Target, an SMI1/KNR4 family protein from an unclassified Butyrivibrio (possibly just one domain): MNVFNLINKKYKEKISLQEPLNCDDTLPKELIAILGHSNGIMEIMIHPKTGEMMEIGWIIYPYDEIKKWSSYYQNKYGLSGVVFSDDGAGNPFYLFDGKVYEYDPIDNESELIADSLEEFFRN

Starting binder, a 63-residue miniprotein: MSVRRYRMGSSKDNYAQLIVDTEKGEVTVRVREGDEITRYIFDLKDYEEAQAKVLDIYRDRFR

Here is the predicted structure of the unmutated complex.
Amino acid sequence: MNVFNLINKKYKEKISLQEPLNCDDTLPKELIAILGHSNGIMEIMIHPKTGEMMEIGWIIYPYDEIKKWSSYYQNKYGLSGVVFSDDGAGNPFYLFDGKVYEYDPIDNESELIADSLEEFFRN
Amino acid sequence: MSVRRYRMGSSKDNYAQLIVDTEKGEVTVRVREGDEITRYIFDLKDYEEAQAKVLDIYRDRFR
Repeated sequence: MNVFNLINKKYKEKISLQEPLNCDDTLPKELIAILGHSNGIMEIMIHPKTGEMMEIGWIIYPYDEIKKWSSYYQNKYGLSGVVFSDDGAGNPFYLFDGKVYEYDPIDNESELIADSLEEFFRN
Repeated sequence: MSVRRYRMGSSKDNYAQLIVDTEKGEVTVRVREGDEITRYIFDLKDYEEAQAKVLDIYRDRFR
């Protein structure tokens, strides 16, 4: 199952899609493939009383945000990797050498979260 | 996994969080505003109330 389909399944299709982007970039191929389906993917939560569909955060950043935040964390904290999302509270998720890490900028610590992007999104 | 977390916020110091613990049968709304952390604990049967609360806080304070 490709990573885009894993995201749809994991979030039970409570996601907000964007216009596809075919980027010709050195990003990891699994991210390029996701962007080719949707240039960024937001998580949705539905308010149980009002029915409002609320975008609560990026599951996958759009291309410009991937580049922006990767550069930001490289320049400010020396983080090597491709930042593709965050936890909604200032701790980015990034790809390095095919693995997914979470960075804690307060403690300057990285934690290995998954051995691949596919594993990161597998239920 | 018995615990699922949904964080929604503007920074590491300002966020609302829904923490669902199916093993304990609890749902917690955790709100951080600077150095202050507030917790509202619900029974799992009151999940919709907890969800509404965290989304109201997010909409009003952090979005």

The binder's helix lies against the target's Met45, His47, Met54 and Ile56 and a loop bearing Pro48 and Lys49. Its first two strands also meet a small-residue target loop, Asp87-Gly88-Ala89. Nothing here is measured; all structures and outcomes are computed.

## Mutant 1: position 56

Asparagine goes in place of the binder's Asp56, a helix residue hydrogen-bonded to the target's His47. Following this swap, the binder is predicted to bind more weakly. The hydrogen bond survives, but the binder's Gln51 and Tyr58 lose the target's Met45 and Met54, respectively. New polar contacts from the binder's Lys12 do not compensate. His47 may prefer a negatively charged partner.

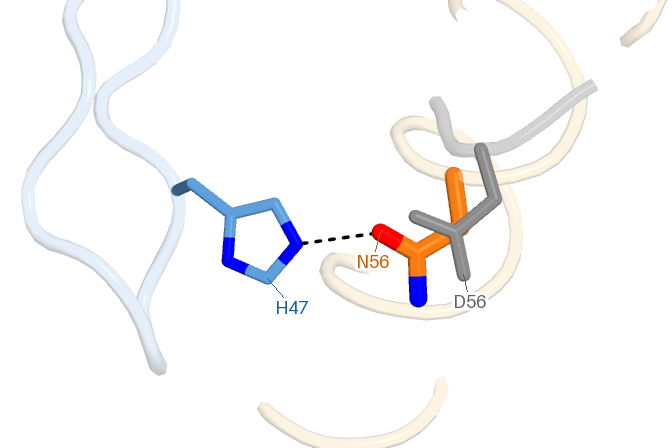
Asparagine in place of Asp56 by the target's His47, with the old side chain gray, the new one orange and target residues blue. Here and below, any dashes link polar atoms that lie close in one sampled model; the text follows the consensus of the predictions, so the two can differ.

## Mutant 2: positions 9 and 56

Tyrosine goes in place of the binder's Gly9, which grazes the target's Gly88, and glutamate in place of Asp56, the partner of the target's His47. For this variant, predicted binding strength shrinks sharply. No reliable pose emerges. The ring may crowd the loop, or glutamate may overreach, but neither swap is isolated.

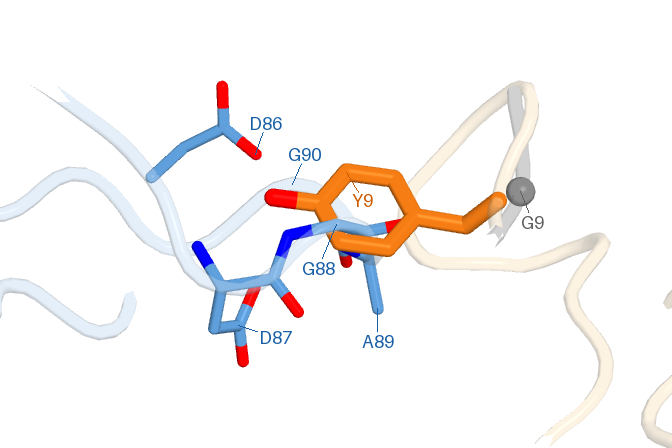
Tyrosine in place of Gly9, overlaid on the earlier pose, by target residues Asp86 to Gly90.

## Mutant 3: position 48

Aspartate goes in place of the binder's Glu48, a helix residue resting on the target's Pro48. Computationally, this mutant binds comparably to the best design so far, and the swap is not kept. The shorter acid still reaches Pro48, so the extra length seems dispensable.

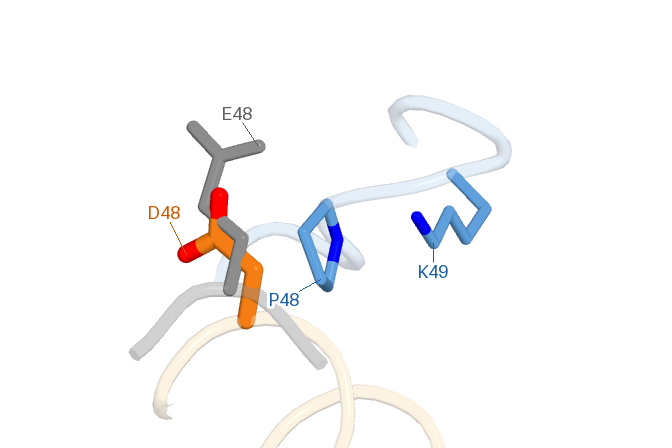
Aspartate in place of Glu48, by the target's Pro48 and Lys49.

## Mutant 4: position 52

Tyrosine goes in place of the binder's Ala52, which sits on the helix against the target's Pro48 and Lys49. With this swap, the binder is predicted to bind far more weakly. Its placement becomes uncertain, probably because a ring cannot fit where the helix comes so near the loop.

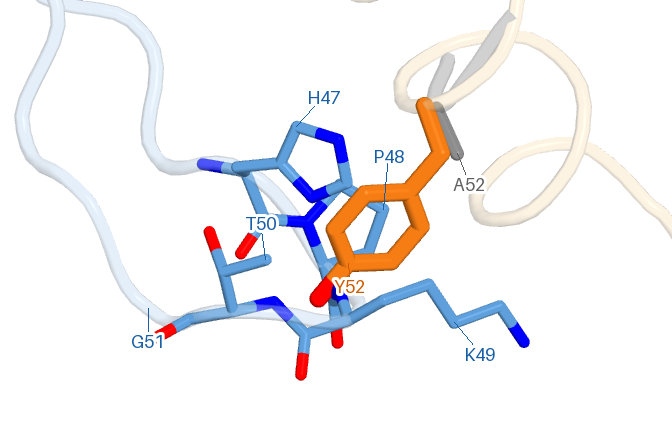
Tyrosine in place of Ala52, overlaid on the earlier pose, by target residues His47 to Gly51.

## Mutant 5: position 55

Tyrosine goes in place of the binder's Leu55, a helix residue nestled among the target's Met45, His47 and Met54. Modelled binding strength drops, and the complex has no dependable arrangement. This largely nonpolar patch may suit leucine's shape better than a long ring with a polar tip.

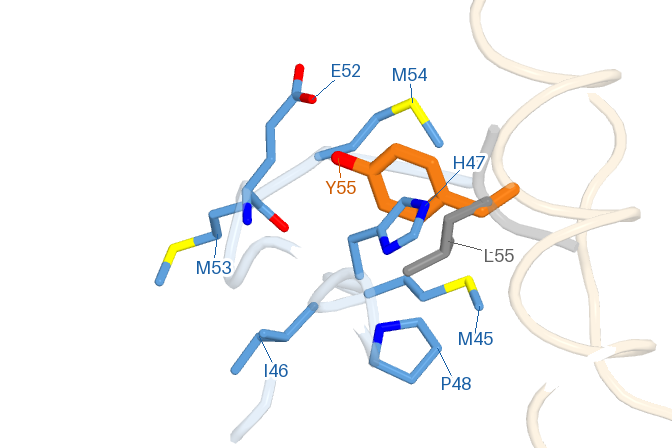
Tyrosine in place of Leu55, by the target's Met45, His47 and Met54.

## Mutant 6: position 7

Glutamine goes in place of the binder's Arg7, which leans from the first strand onto the target's Asp87 and Gly88. Computationally, this mutant binds better and becomes the best design so far. Gln7 hydrogen-bonds to the Asp87 backbone and touches Gly88 and Ala89. A compact amide likely suits the loop's exposed backbone, outweighing the contacts that the binder's Met8 and Tyr58 lose with target methionines.

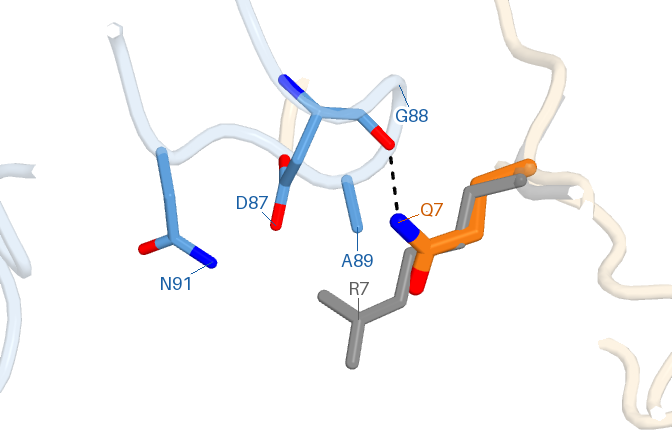
Glutamine in place of Arg7, by the target's Asp87, Gly88 and Ala89.

## Mutant 7: position 51

Leucine goes in place of the binder's Gln51, a helix residue touching the target's Met45 and Pro48. The binder is expected to bind about as strongly as before, so the best design so far stands. Leu51 keeps Pro48, but both it and the binder's Leu18 are now clear of Met45. A greasier contact with proline may offset those losses.

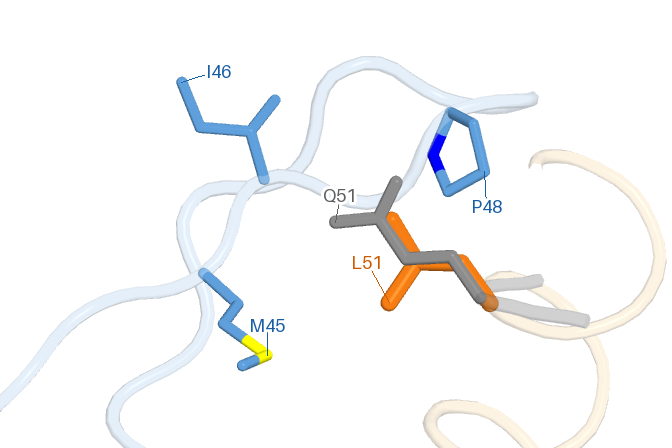
Leucine in place of Gln51, by the target's Met45, Ile46 and Pro48.

## Mutant 8: position 18

Phenylalanine goes in place of the binder's Leu18, which now reaches the target's Met45 from the second strand. For this variant, computed binding strength falls steeply. No trustworthy pose is found. The ring may crowd Met45 or disturb the binder's own packing.

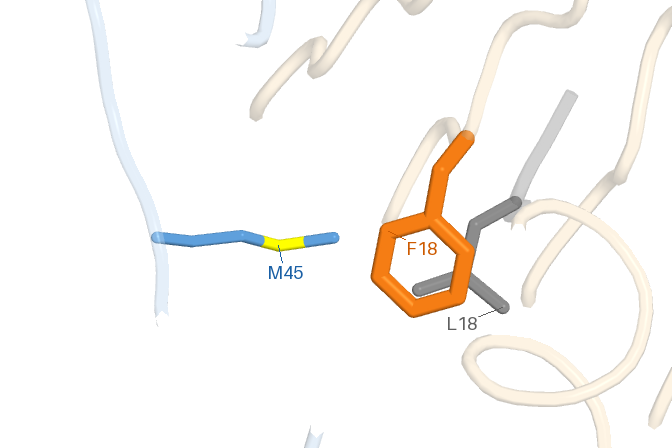
Phenylalanine in place of Leu18, by the target's Met45.

## Mutant 9: position 17

Tyrosine goes in place of the binder's Gln17, a second-strand residue with no lasting target contact. In the calculation, this mutant binds far worse than the best design so far. It finds no settled position, and the earlier contacts do not explain why.

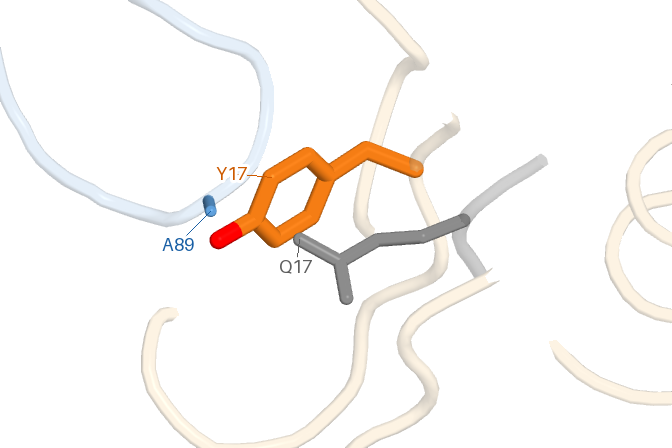
Tyrosine in place of Gln17, near the target's Ala89.

## Mutant 10: positions 7 and 55

Methionine goes in place of both the binder's Gln7, which holds the target's Asp87 loop, and Leu55, which meets the target's Met45, His47 and Met54. Following these swaps, predicted binding is much weaker. The pose is unreliable. Methionine lacks glutamine's hydrogen-bonding amide and leucine's branched shape, and either loss could matter.

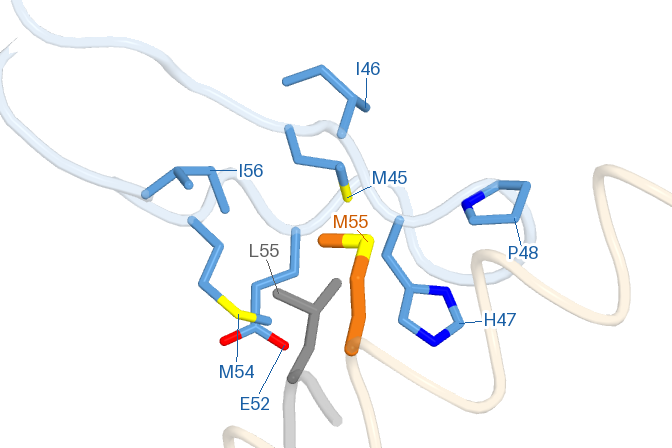
Methionine in place of Leu55, by the target's Met45, His47 and Met54.

## Mutant 11: position 6

Isoleucine goes in place of the binder's Tyr6, which lies on the target's Met45 from the first strand. Predicted binding strength shrinks greatly. Ile6 still touches Met45, but the binder's Leu18 and Gln51 lose it, and Gln7 leaves the target's Gly88. A broad aromatic face may be needed to seat this region.

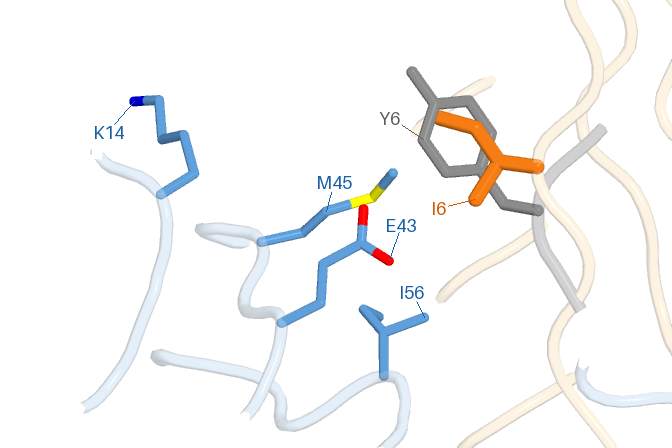
Isoleucine in place of Tyr6, by the target's Glu43, Met45 and Ile56.

## Mutant 12: position 51

Isoleucine goes in place of the binder's Gln51, the neighbor of the target's Met45 and Pro48. Computationally, this mutant binds less well than the best design so far. Its contacts change just as with leucine, so they do not explain the difference. Isoleucine's branch close to the backbone may suit the helix less.

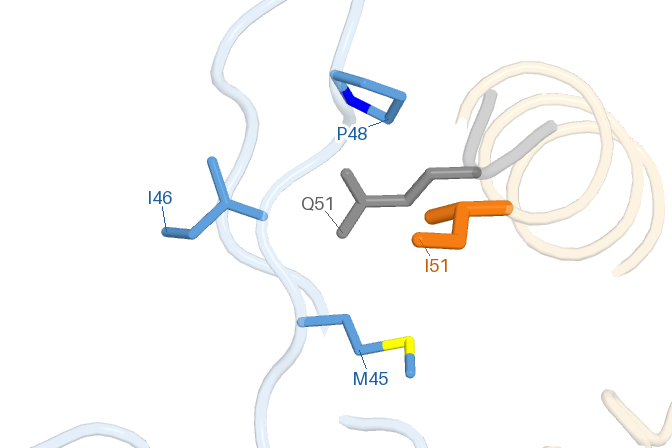
Isoleucine in place of Gln51, by the target's Met45, Ile46 and Pro48.

## Mutant 13: position 52

Isoleucine goes in place of the binder's Ala52, beside the target's Pro48 and Lys49. With this swap, the binder is expected to bind more weakly. Ile52 adds a contact with the target's His47, while the binder's Gln51 loses the target's Met45. As with tyrosine, bulk here probably displaces the helix.

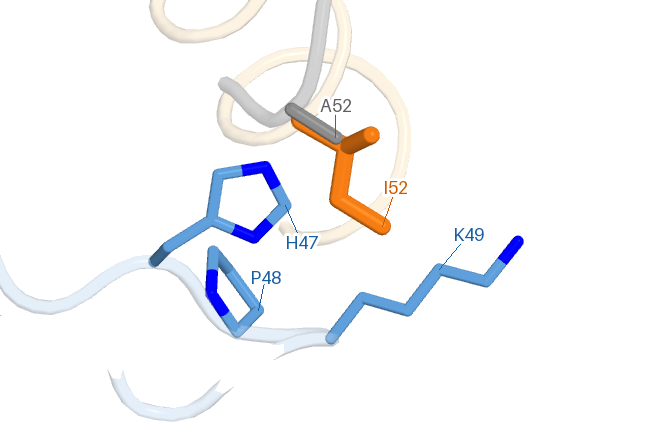
Isoleucine in place of Ala52, by the target's His47, Pro48 and Lys49.

## Mutant 14: position 7

Lysine goes in place of the binder's Gln7, which bonds to the target's Asp87 backbone and touches Gly88 and Ala89. For this variant, modelled binding strength declines. Lys7 forms a salt bridge with Asp87 and keeps Gly88, but gives up the backbone bond and Ala89. The target's Met45 trades the binder's Leu18 for Met8. Fitting the backbone seems worth more here than pairing charges.

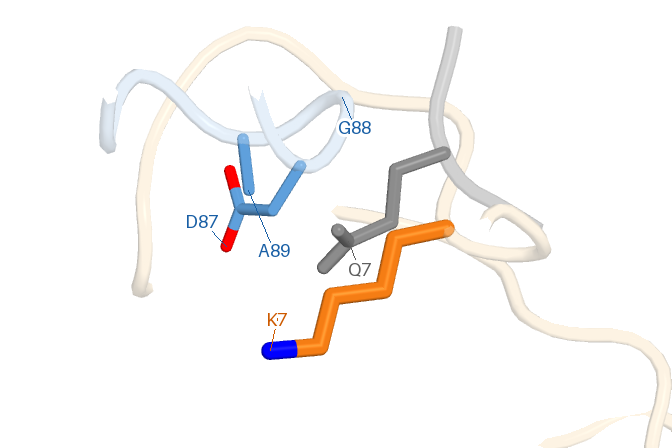
Lysine in place of Gln7, by the target's Asp87, Gly88 and Ala89.

## Mutant 15: positions 1 and 51

Glycine goes in place of the binder's Met1, a terminal residue with no persistent target contact, and leucine in place of Gln51, which touches the target's Met45 and Pro48. Computationally, this mutant compares favorably with the best design so far, and both swaps carry forward. Leu51 keeps only Pro48, Gly1 stays free, and the binder's Met8 takes over from Leu18 on Met45. Leucine alone is about neutral, which points to glycine or the combination, though the contacts give no clear reason.

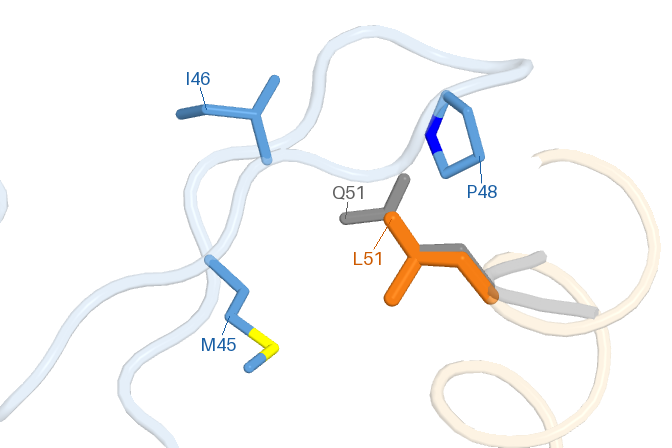
Leucine in place of Gln51, by the target's Met45, Ile46 and Pro48.

## Mutant 16: position 6

Tryptophan goes in place of the binder's Tyr6, which covers the target's Met45. Following this swap, the binder is predicted to bind more strongly, making it the best design so far. Trp6 stays on Met45 and adds a hydrogen bond to the target's Glu43. Indole plausibly serves both, offering a wide face to methionine and an NH to the acid.

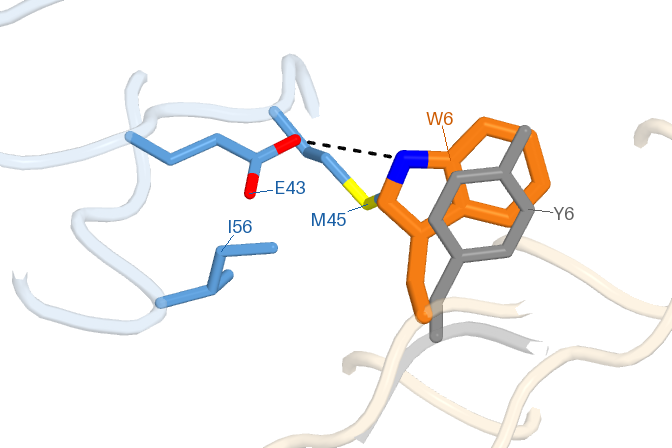
Tryptophan in place of Tyr6, by the target's Glu43, Met45 and Ile56.

## Mutant 17: positions 7 and 41

Arginine goes in place of the binder's Gln7, on the target's Asp87 loop, and leucine in place of Ile41, a fourth-strand residue with no regular target contact. Predicted binding strength drops markedly. Arg7 touches only the target's Gly88, Leu41 remains off the interface, and the binder's Lys12 loses the target's Pro105. The missing backbone bond fits the earlier preference for glutamine, but Leu41 may contribute too.

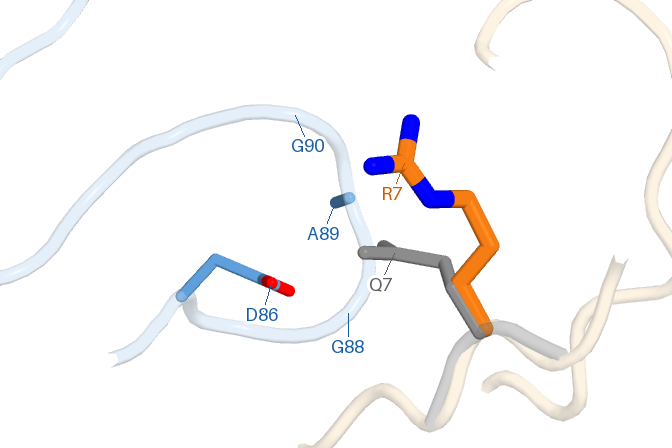
Arginine in place of Gln7, with the old binder overlaid on the new pose, by the target's Asp86, Gly88, Ala89 and Gly90.

The overall best is mutant 16, carrying Gly1, Trp6, Gln7 and Leu51. It is predicted to bind far better than the starting binder, with a confidently modelled interface.

Final binder: GSVRRWQMGSSKDNYAQLIVDTEKGEVTVRVREGDEITRYIFDLKDYEEALAKVLDIYRDRFR

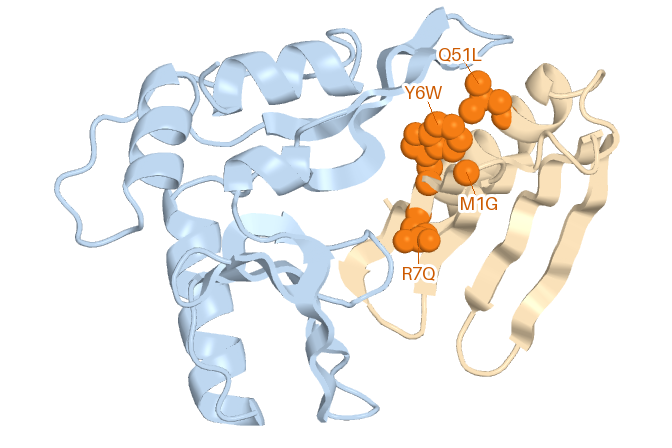
The final complex, with the target pale blue, the binder pale orange and side chains that differ from the start as orange spheres.

## What this target wants

On the binder's first strand, the predictions favor an aromatic residue at position 6, best of all tryptophan, to cover the target's Met45 and bond to Glu43. At position 7 they favor neutral glutamine over arginine or lysine, to engage the target's Asp87 backbone. In the final model, the binder's Met8 meets the target's Met45 and Ile56, Gly9 pairs backbones with Gly88, and Lys12 bonds to Asn91 and Asp104.

On the helix, they favor small alanine at 52 against the target's Pro48 loop, leucine at 55 among the methionines, and aspartate at 56 for His47. Position 48 accepts either acid, and 51 accepts glutamine or leucine. The binder's Tyr58, Arg59 and Arg63, never varied, extend the interface over the target's Glu52 to Ile56 stretch.

The predictions disfavor new aromatic rings at binder positions 17, 18, 52 and 55, and isoleucine at 6, 51 and 52. They reward close fit, and an added contact or salt bridge can still come with a net loss.